# Fitting a nanobody to the strands and loops of a DUF167 protein

How does a binder grip a surface where small hydrophobic patches lie among charged side chains and exposed backbone? Covering the patches sheds water, but every polar group buried along the way needs a new partner. That is the problem posed by our target, a DUF167 domain-containing protein. All structures and binding effects described here are computed predictions rather than measurements.

Target sequence: MLYRVSVSFHKNYLTIKNDSIEIGIMEKPVKGKANAVIVKQIAKHLGVSKSKVRIIAGEKSQDKIIEVMS

Starting nanobody: QLQLQESGPGLVKPSETLSLTCTVSGGSISAPYTLWGWIRQPPGKGLEWIGDIYYLGDTSYNPSLENRVTISVDTSKNQFSLKLSSVTAADTAVYYCARHAYDDKTGRILKVRGQGTLVTVSS

Here is the predicted structure of the unmutated complex.
């Protein structure tokens, strides 16, 4: 299942509508750290293991594509 | 409306480079949140993912092929391409280009695929 994901910083929220996710995190835009938080928060919201959530595109960007495996 | 068409040589000699182009019509190759990809199906086998290029330029490749594969975009021609080096008979397949993109009308990520083109690797 693919989602387009729009990332913001300095705000804490998560909204899912259809195949679109808007996520705000309080972490600074440091590569690796922000992505780990994004994956963790999406997995938690969807009730799945983190191992089922992958960033497949836009790893260095606020404009991401994420795959959620079932 | 949006259509993908593969083009390139149908016959490639062993050890040479397989080169294919996908022409995009009815849409822009620069559209945001869009993945442009290549997949293939060897005779009598399942579909195999080759790789994708994201609209921002980053690429992701199948680990089994990554040493031999390059995917690139030519925005001026509204095209993206596949190069697969050092081919053998195992690379004989029907090759498809594909698009995954968010569709505002449905709120879904949709897949569009080309008709496919057979590439035979033979001496």
């Amino acid at each position: 299942m693919l989602y387009r994901v729009s990332v913001s910083f300095h705000k804490n929220y998560l909204t899912i509508k259809n195949d679109s996710i808007e996520i705000g995190i309080m972490e600074k835009p440091v590569k690796g750290k922000a992505n780990a938080v994004i994956v963790k928060q999406i997995a938690k919201h969807l009730g799945v293991s983190k191992s089922k959530v992958r960033i497949i595109a836009g790893e260095k960007s606020q404009d991401k594509i994420i795959e959620v495996m079932s | 409306q949006l259509q993908l068409q593969e083009s390139g040589p149908g016959l490639v000699k062993p050890s040479e480079t397989l080169s294919l182009t996908c022409t995009v019509s009815g849409g822009s190759i620069s559209a945001p949140y869009t993945l442009w990809g290549w997949i293939r199906q060897p005779p009598g086998k399942g579909l195999e993912w080759i790789g994708d290029i994201y609209y921002l330029g980053d690429t992701s490749y199948n680990p089994s092929l990554e040493n031999r594969v390059t995917i690139s975009v030519d925005t001026s021609k509204n095209q993206f391409s596949l190069k697969l080096s050092s081919v053998t008979a195992a690379d004989t397949a029907v090759y498809y280009c594909a698009r995954h993109a968010y569709d505002d009308k449905t709120g879904r990520i949709l897949k569009v695929r080309g008709q496919g083109t057979l590439v035979t690797v033979s001496s």

Numbering is sequential along each chain, not by an antibody scheme, and residues belong to the binder unless marked as the target's. Each round modifies the parent, the best design so far.

## CDR3 and its neighbours

Round 1. Consider D58E/G107Q. Does it raise, lower, or preserve predicted binding?

Result: It roughly preserves it, and the parent stays. In CDR2, Asp58 hydrogen-bonds to the backbone of target Gly58, while the longer Glu also reaches target Ala57 and Glu59. In CDR3, Gln107 keeps glycine's backbone bond to target Asp19 and adds contacts with target Lys17 and Asn18. Extra contacts need not bring a gain.

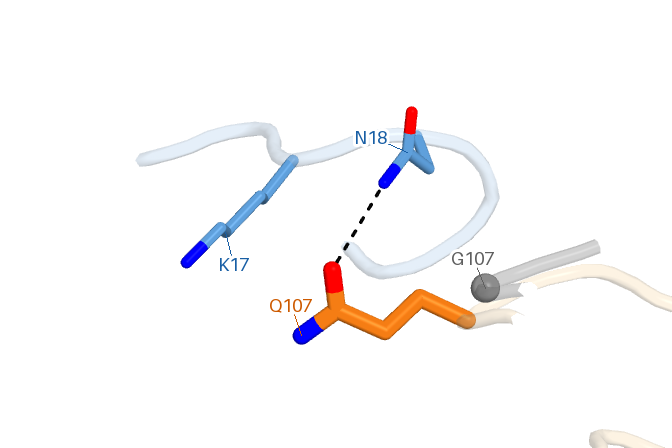
G107Q beside target Lys17 and Asn18, with the old side chain gray, the new one orange and target residues blue. These views use one predicted model apiece and draw its polar contacts as dashes; the description keeps to bonds found in a majority of the models.

Round 2. Is Y102Q/T106Y/I109D likely to make the binder stickier?

Result: No, likely far less sticky. In the parent's CDR3, Tyr102 rests on target Arg4, Asp19 and Ser20, Ile109 covers target Leu2 and Tyr3, and Thr106 grazes target Asn18. The variant cannot be placed reliably. A carboxylate against that hydrophobic patch is one plausible cost.

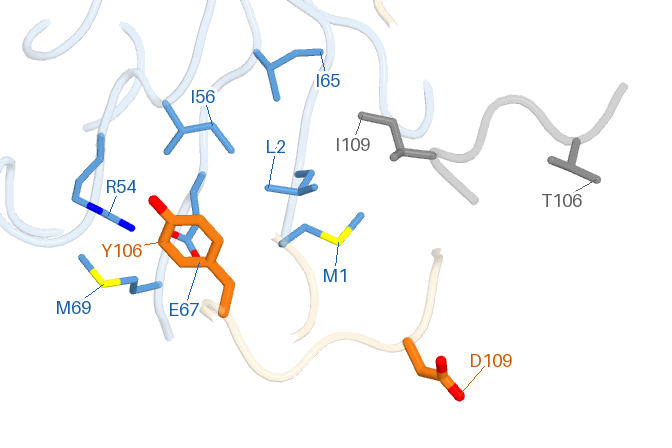
I109D and T106Y on the parent's pose, with target residues including Met1, Leu2 and Ile65.

Round 3. If we make Y33R/L56V/Y102F, do we lose affinity?

Result: Yes, predicted affinity falls sharply, with no dependable binding geometry. Tyr33 of CDR1 lies against target Arg4, Asp63 and Ile65, hydrogen-bonding to the aspartate. Arginine removes that ring and may repel target Arg4. We cannot separate this from trimming the peripheral Leu56 or removing Tyr102's hydroxyl.

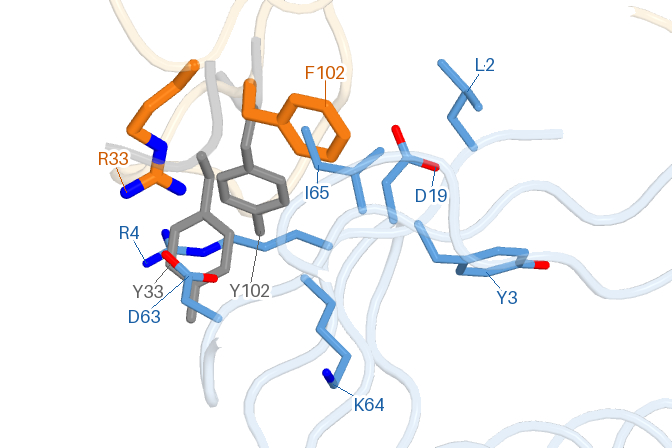
Y33R and Y102F with target residues including Arg4, Asp19, Asp63 and Ile65.

Round 4. Predict the direction in which Y55H/H100T shifts affinity.

Result: Downward; affinity likely drops a long way. Tyr55 of CDR2 hydrogen-bonds to target Asp63, and His100 of CDR3 leans on target Leu2. The shorter replacements may fall short of those partners, though their placement is uncertain.

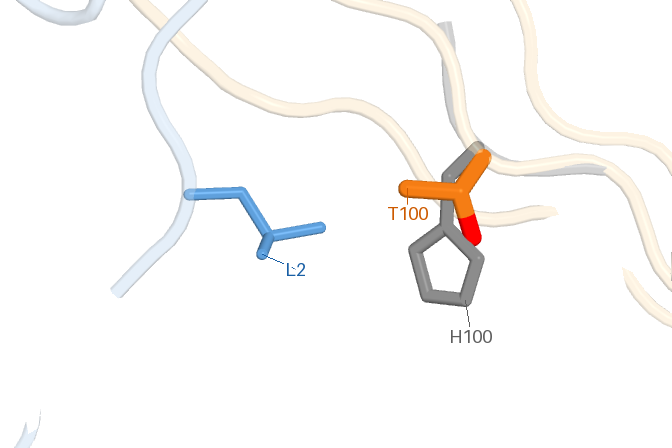
H100T on the parent's pose, beside target Leu2.

Round 5. With Y102F/G107V, does the binder become less sticky?

Result: Yes, it is predicted to be much less sticky, and no convincing complex forms. Phenylalanine keeps the ring that meets target Arg4, while valine might hinder the backbone bond from position 107 to target Asp19. This pair alone cannot tell us which matters.

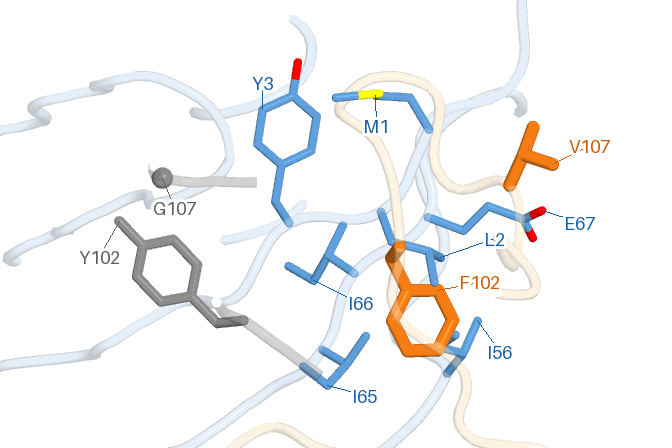
Y102F and G107V on the parent's pose, with target residues including Leu2, Tyr3 and Ile65.

Round 6. Consider Y102N/G107T. Does it raise, lower, or preserve binding?

Result: It greatly lowers predicted binding and leaves the docking unresolved. Small, polar asparagine probably cannot replace a ring lying against target Arg4 and Ser20, although Thr107 may contribute.

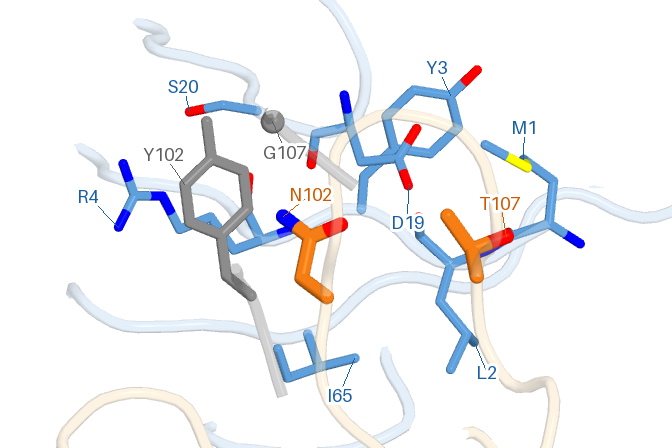
Y102N and G107T on the parent's pose, with target residues including Arg4, Asp19 and Ser20.

Round 7. Is S60D/Y102H likely to make the binder stickier?

Result: No, likely far less sticky, with no settled orientation. Histidine offers target Arg4 a smaller, more polar ring. Meanwhile Ser60 of CDR2, which only brushes target Ile56, becomes a charge beside a hydrophobic residue. Either could hurt.

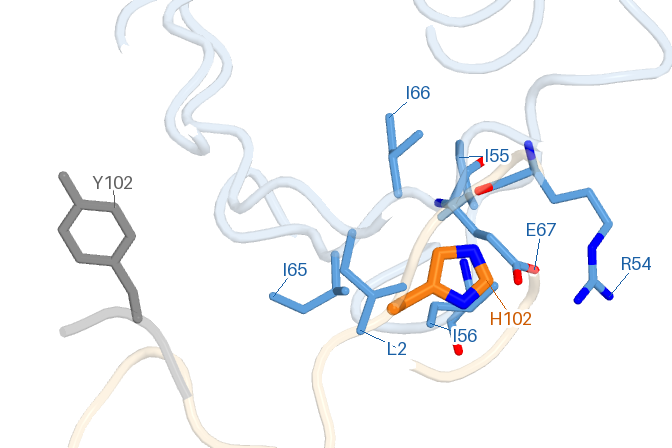
Y102H on the parent's pose, with target residues including Leu2, Ile56 and Ile65.

Round 8. If we make Y33N/G107L, do we lose affinity?

Result: Yes, computed affinity falls steeply. There is no trustworthy structure to inspect, but asparagine seems too small to span target Arg4, Asp63 and Ile65 as Tyr33 does. Leu107 also brings a greasy side chain to the polar loop around target Asp19.

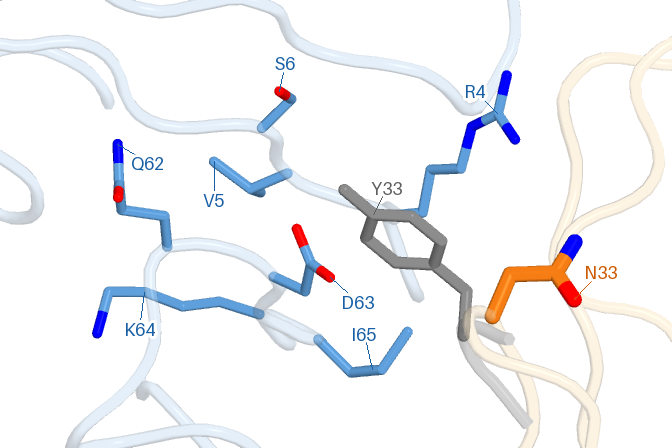
Y33N on the parent's pose, with target residues including Arg4, Asp63 and Ile65.

Round 9. Predict the direction in which Y102F/G107Q shifts affinity.

Result: Upward; affinity likely rises, and both substitutions enter the parent. Phe102 stays on target Arg4 and Ser20 but leaves target Asp19. Gln107 keeps the backbone bond and touches target Lys17, while Thr106 and Arg108 gain hydrogen bonds to target Asn18. Tyr33 and Tyr54 lose some packing.

Round 5 differs only at position 107, so glutamine clearly outperforms valine there, perhaps because a flexible polar chain suits this loop. Yet Gln107 brought no net gain alongside Glu58 in round 1, so its companions matter.

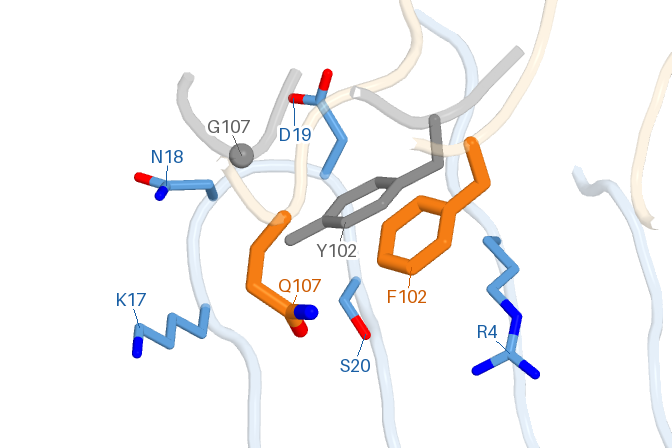
Y102F and G107Q with target Arg4, Lys17, Asn18, Asp19 and Ser20.

## The rim of the interface

Round 10. With P32R/D58E/S60H, does the binder become less sticky?

Result: No, it is predicted to be stickier, and all three substitutions are kept. Pro32 has no steady partner, whereas Arg32 forms a salt bridge with target Asp63. Glu58 retains the bond to target Gly58, His60 bonds to the backbone of target Ile56, and both rest on target Ala57. Tyr33 and Tyr55 gain packing too. Charge pairing and longer reach plausibly help, but no substitution earns sole credit.

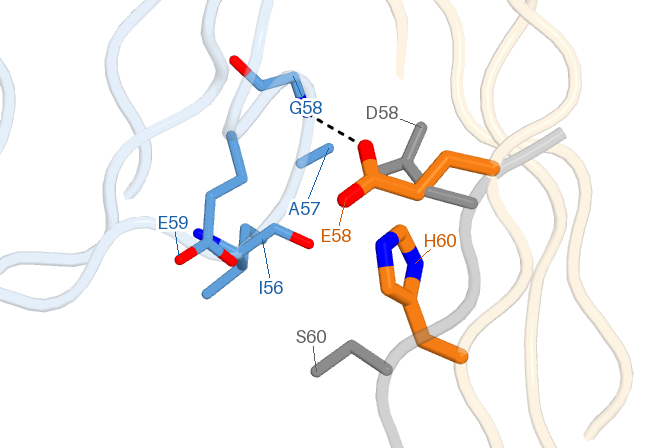
D58E and S60H with target Ile56, Ala57, Gly58 and Glu59.

Round 11. Consider H100M/T106H/I109Y. Does it raise, lower, or preserve binding?

Result: It lowers predicted binding severely, leaving no reliable arrangement. His100 and Ile109 share target Leu2, and Thr106 bonds through its backbone to target Asn18. Bulkier rings at 106 and 109 may disturb the fit of CDR3.

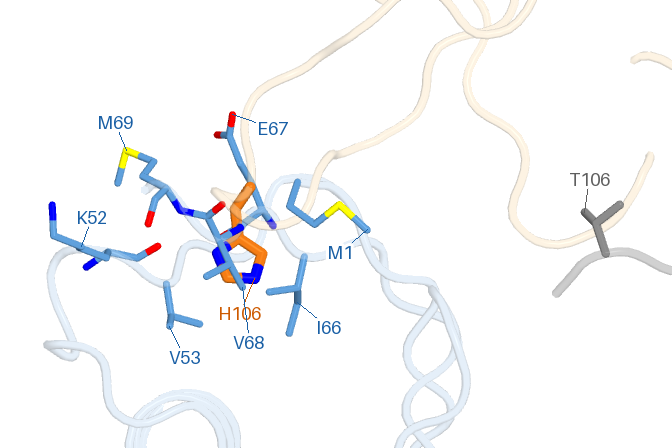
T106H on the parent's pose, with target residues including Met1, Glu67 and Met69.

Round 12. Is A31K/H100K likely to make the binder stickier?

Result: Yes, likely stickier, and both lysines join the parent. Position 31 in CDR1 has no steady target contact before or after. Lys100 only skims target Leu2, where histidine packed, and Ile109 loses touch with target Tyr3. The contacts do not explain this gain.

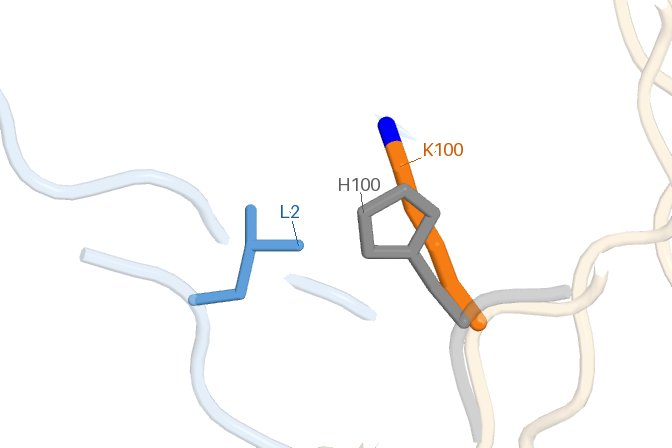
H100K beside target Leu2.

## The aromatic residues around target Arg4 and Asp63

Round 13. If we make Y33W/Y54N/Q107T, do we lose affinity?

Result: Yes, modelled affinity falls sharply. Trp33 keeps tyrosine's packing but lacks its hydrogen bond to target Asp63. Tyr54 of CDR2 covers target Ala57, Gly58, Asp63 and Ile65 and bonds to the aspartate's backbone, whereas Asn54 scarcely reaches the alanine. Tyr55 also lets go of target Asp63. Thr107 keeps its backbone bond and adds hydrogen bonds to target Lys17 and Asn18, apparently too little compensation.

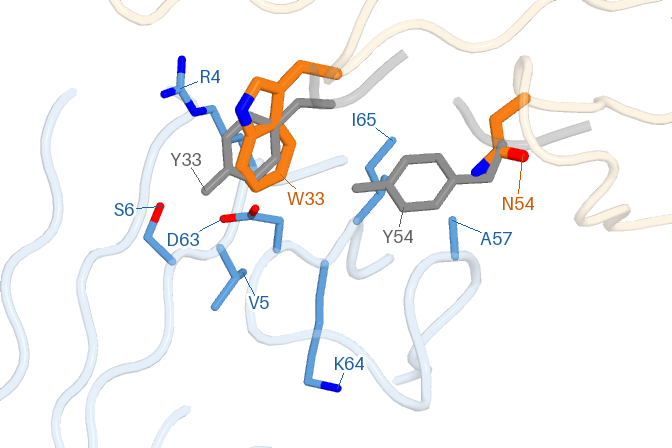
Y33W and Y54N with target residues including Arg4, Ala57, Asp63 and Ile65.

Round 14. Predict the direction in which Y33S/E58N/Q107H shifts affinity.

Result: Downward; affinity likely drops greatly. Ser33 still hydrogen-bonds to target Asp63, but the ring's packing is gone. Asn58 loses glutamate's bonds to the target backbone, and Tyr54 withdraws from target Asp63 and Ile65. His107 preserves the backbone bond to target Asp19, which suggests the trouble lies in CDR1 and CDR2.

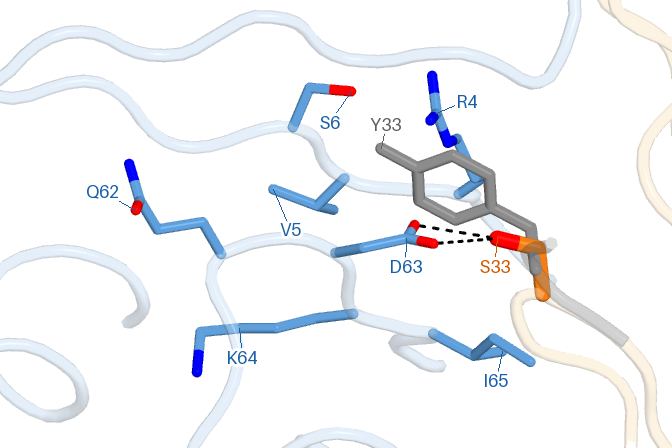
Y33S with target residues including Arg4, Asp63 and Ile65.

Round 15. With R32G/F102S, does the binder become less sticky?

Result: Yes, it is expected to be far less sticky, and its position becomes uncertain. Glycine cannot form the salt bridge to target Asp63, and serine has no ring to lay on target Arg4 and Ser20. Two loops probably loosen together.

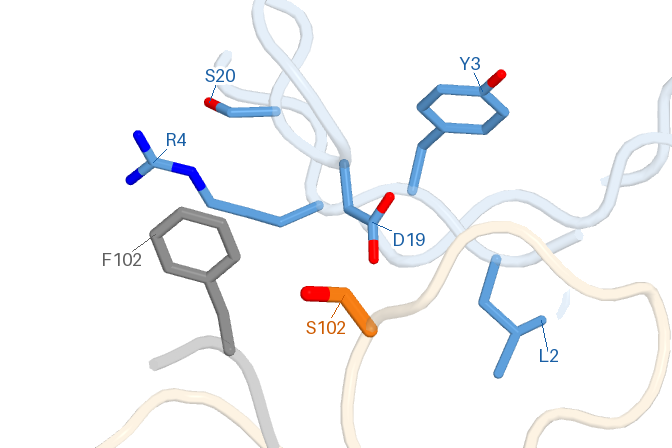
F102S on the parent's pose, with target residues including Arg4 and Ser20.

Round 16. Consider Y33G/R108E. Does it raise, lower, or preserve binding?

Result: It lowers computed binding drastically, and no credible complex emerges. Glycine removes Tyr33's packing surface and hydroxyl. Arg108 forms a salt bridge with target Asp19, so glutamate probably turns attraction into repulsion.

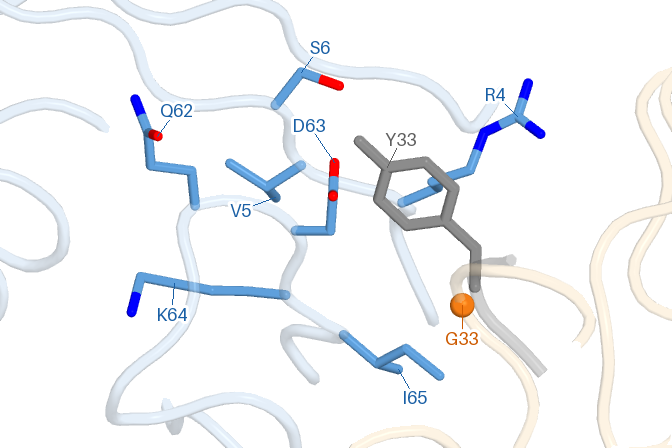
Y33G with target residues including Arg4, Asp63 and Ile65.

Round 17. Is L35Y/Y54Q likely to make the binder stickier?

Result: No, likely much less sticky. In CDR1, Tyr35 keeps leucine's contacts with target Ala57 and Ile65 and takes over Tyr54's bond to the backbone of target Asp63. Gln54 also bonds to that aspartate but loses the ring's packing. The binder shifts, and both Tyr33 and Tyr55 lose their hydrogen bonds to target Asp63. Relocating a ring seems to unsettle its neighbours.

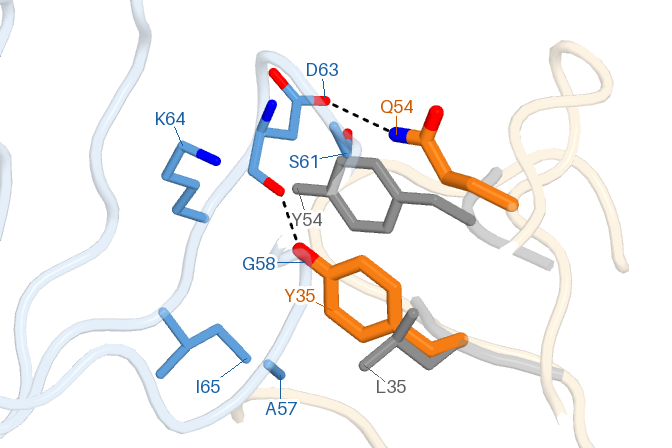
L35Y and Y54Q, with the parent laid onto the variant's pose, near target Ala57, Asp63 and Ile65.

## Position 58 and the target backbone

Round 18. If we make Y33H/E58N, do we lose affinity?

Result: Yes, predicted affinity falls a long way. His33 holds target Arg4 and Asp63 but misses target Ile65. Asn58 again gives up the backbone bonds to target Gly58 and Glu59, and Tyr54 loses its hydrogen bond. New bonds from His60 to target Arg54 and Glu67 apparently cannot make up the difference.

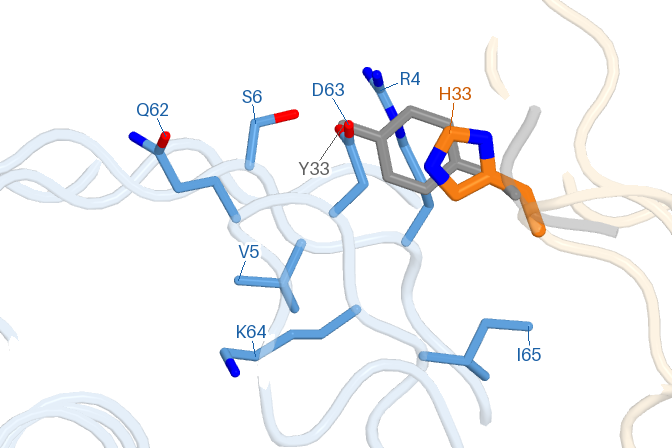
Y33H with target residues including Arg4, Asp63 and Ile65.

Round 19. Predict the direction in which E58D/F102I shifts affinity.

Result: Downward; affinity likely drops steeply, with no well-defined binding mode. Asp58 bonded to target Gly58 in earlier parents, so suspicion falls on Ile102, whose branched chain may fit target Arg4 and Ser20 less well than a flat ring.

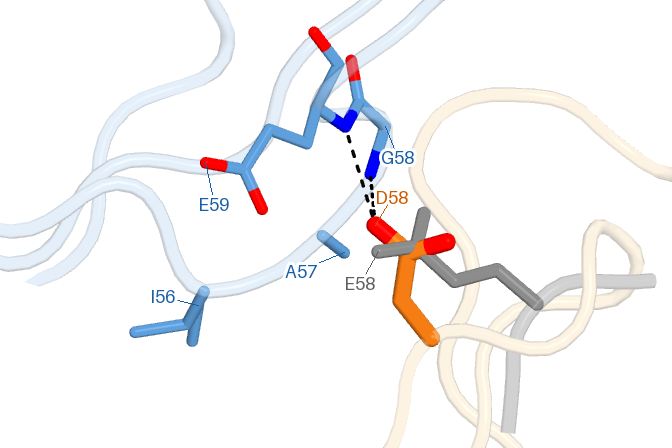
E58D with target Ile56, Ala57, Gly58 and Glu59.

## The whole interface

The best design comes from round 12 and carries A31K/P32R/D58E/S60H/H100K/Y102F/G107Q. It is predicted to bind far better than the start, with a confidently modelled interface.

Final sequence: QLQLQESGPGLVKPSETLSLTCTVSGGSISKRYTLWGWIRQPPGKGLEWIGDIYYLGETHYNPSLENRVTISVDTSKNQFSLKLSSVTAADTAVYYCARKAFDDKTQRILKVRGQGTLVTVSS

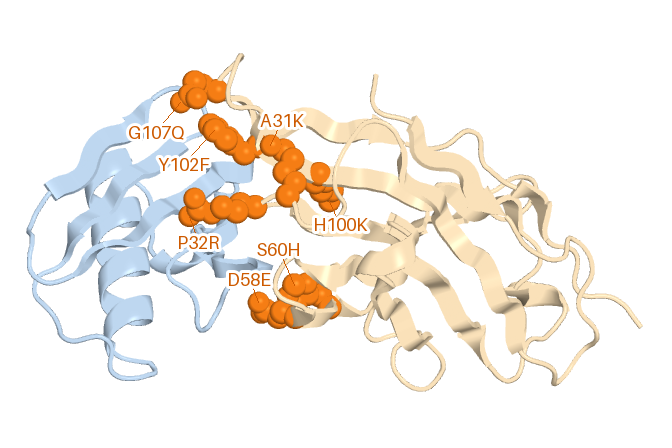
The final complex, with the target pale blue, the binder pale orange and side chains that differ from the start as orange spheres.

What, then, does this target want? The predictions favor surrounding target Asp63 with hydrogen bonds from Tyr33, Tyr54 and Tyr55 and a positive charge from Arg32, while Leu35 covers target Ala57 and Ile65. Alongside, they favor polar side chains long enough to reach the target backbone, as Glu58 and His60 do.

In CDR3 they favor a six-membered aromatic ring at 102 against target Arg4, flexible polar Gln107 and positive Arg108 at the target's Asn18–Asp19 loop, and hydrophobic Ile109 on target Leu2. Lys31 and Lys100 are favored as a pair, for reasons unknown.

They disfavor variants that replace Tyr33, shrink the rings at 54, 55 or 102, put valine at 107, or place acids at 108 or 109. Because every round combines substitutions, most of these preferences are firmer for the combinations than for any single residue.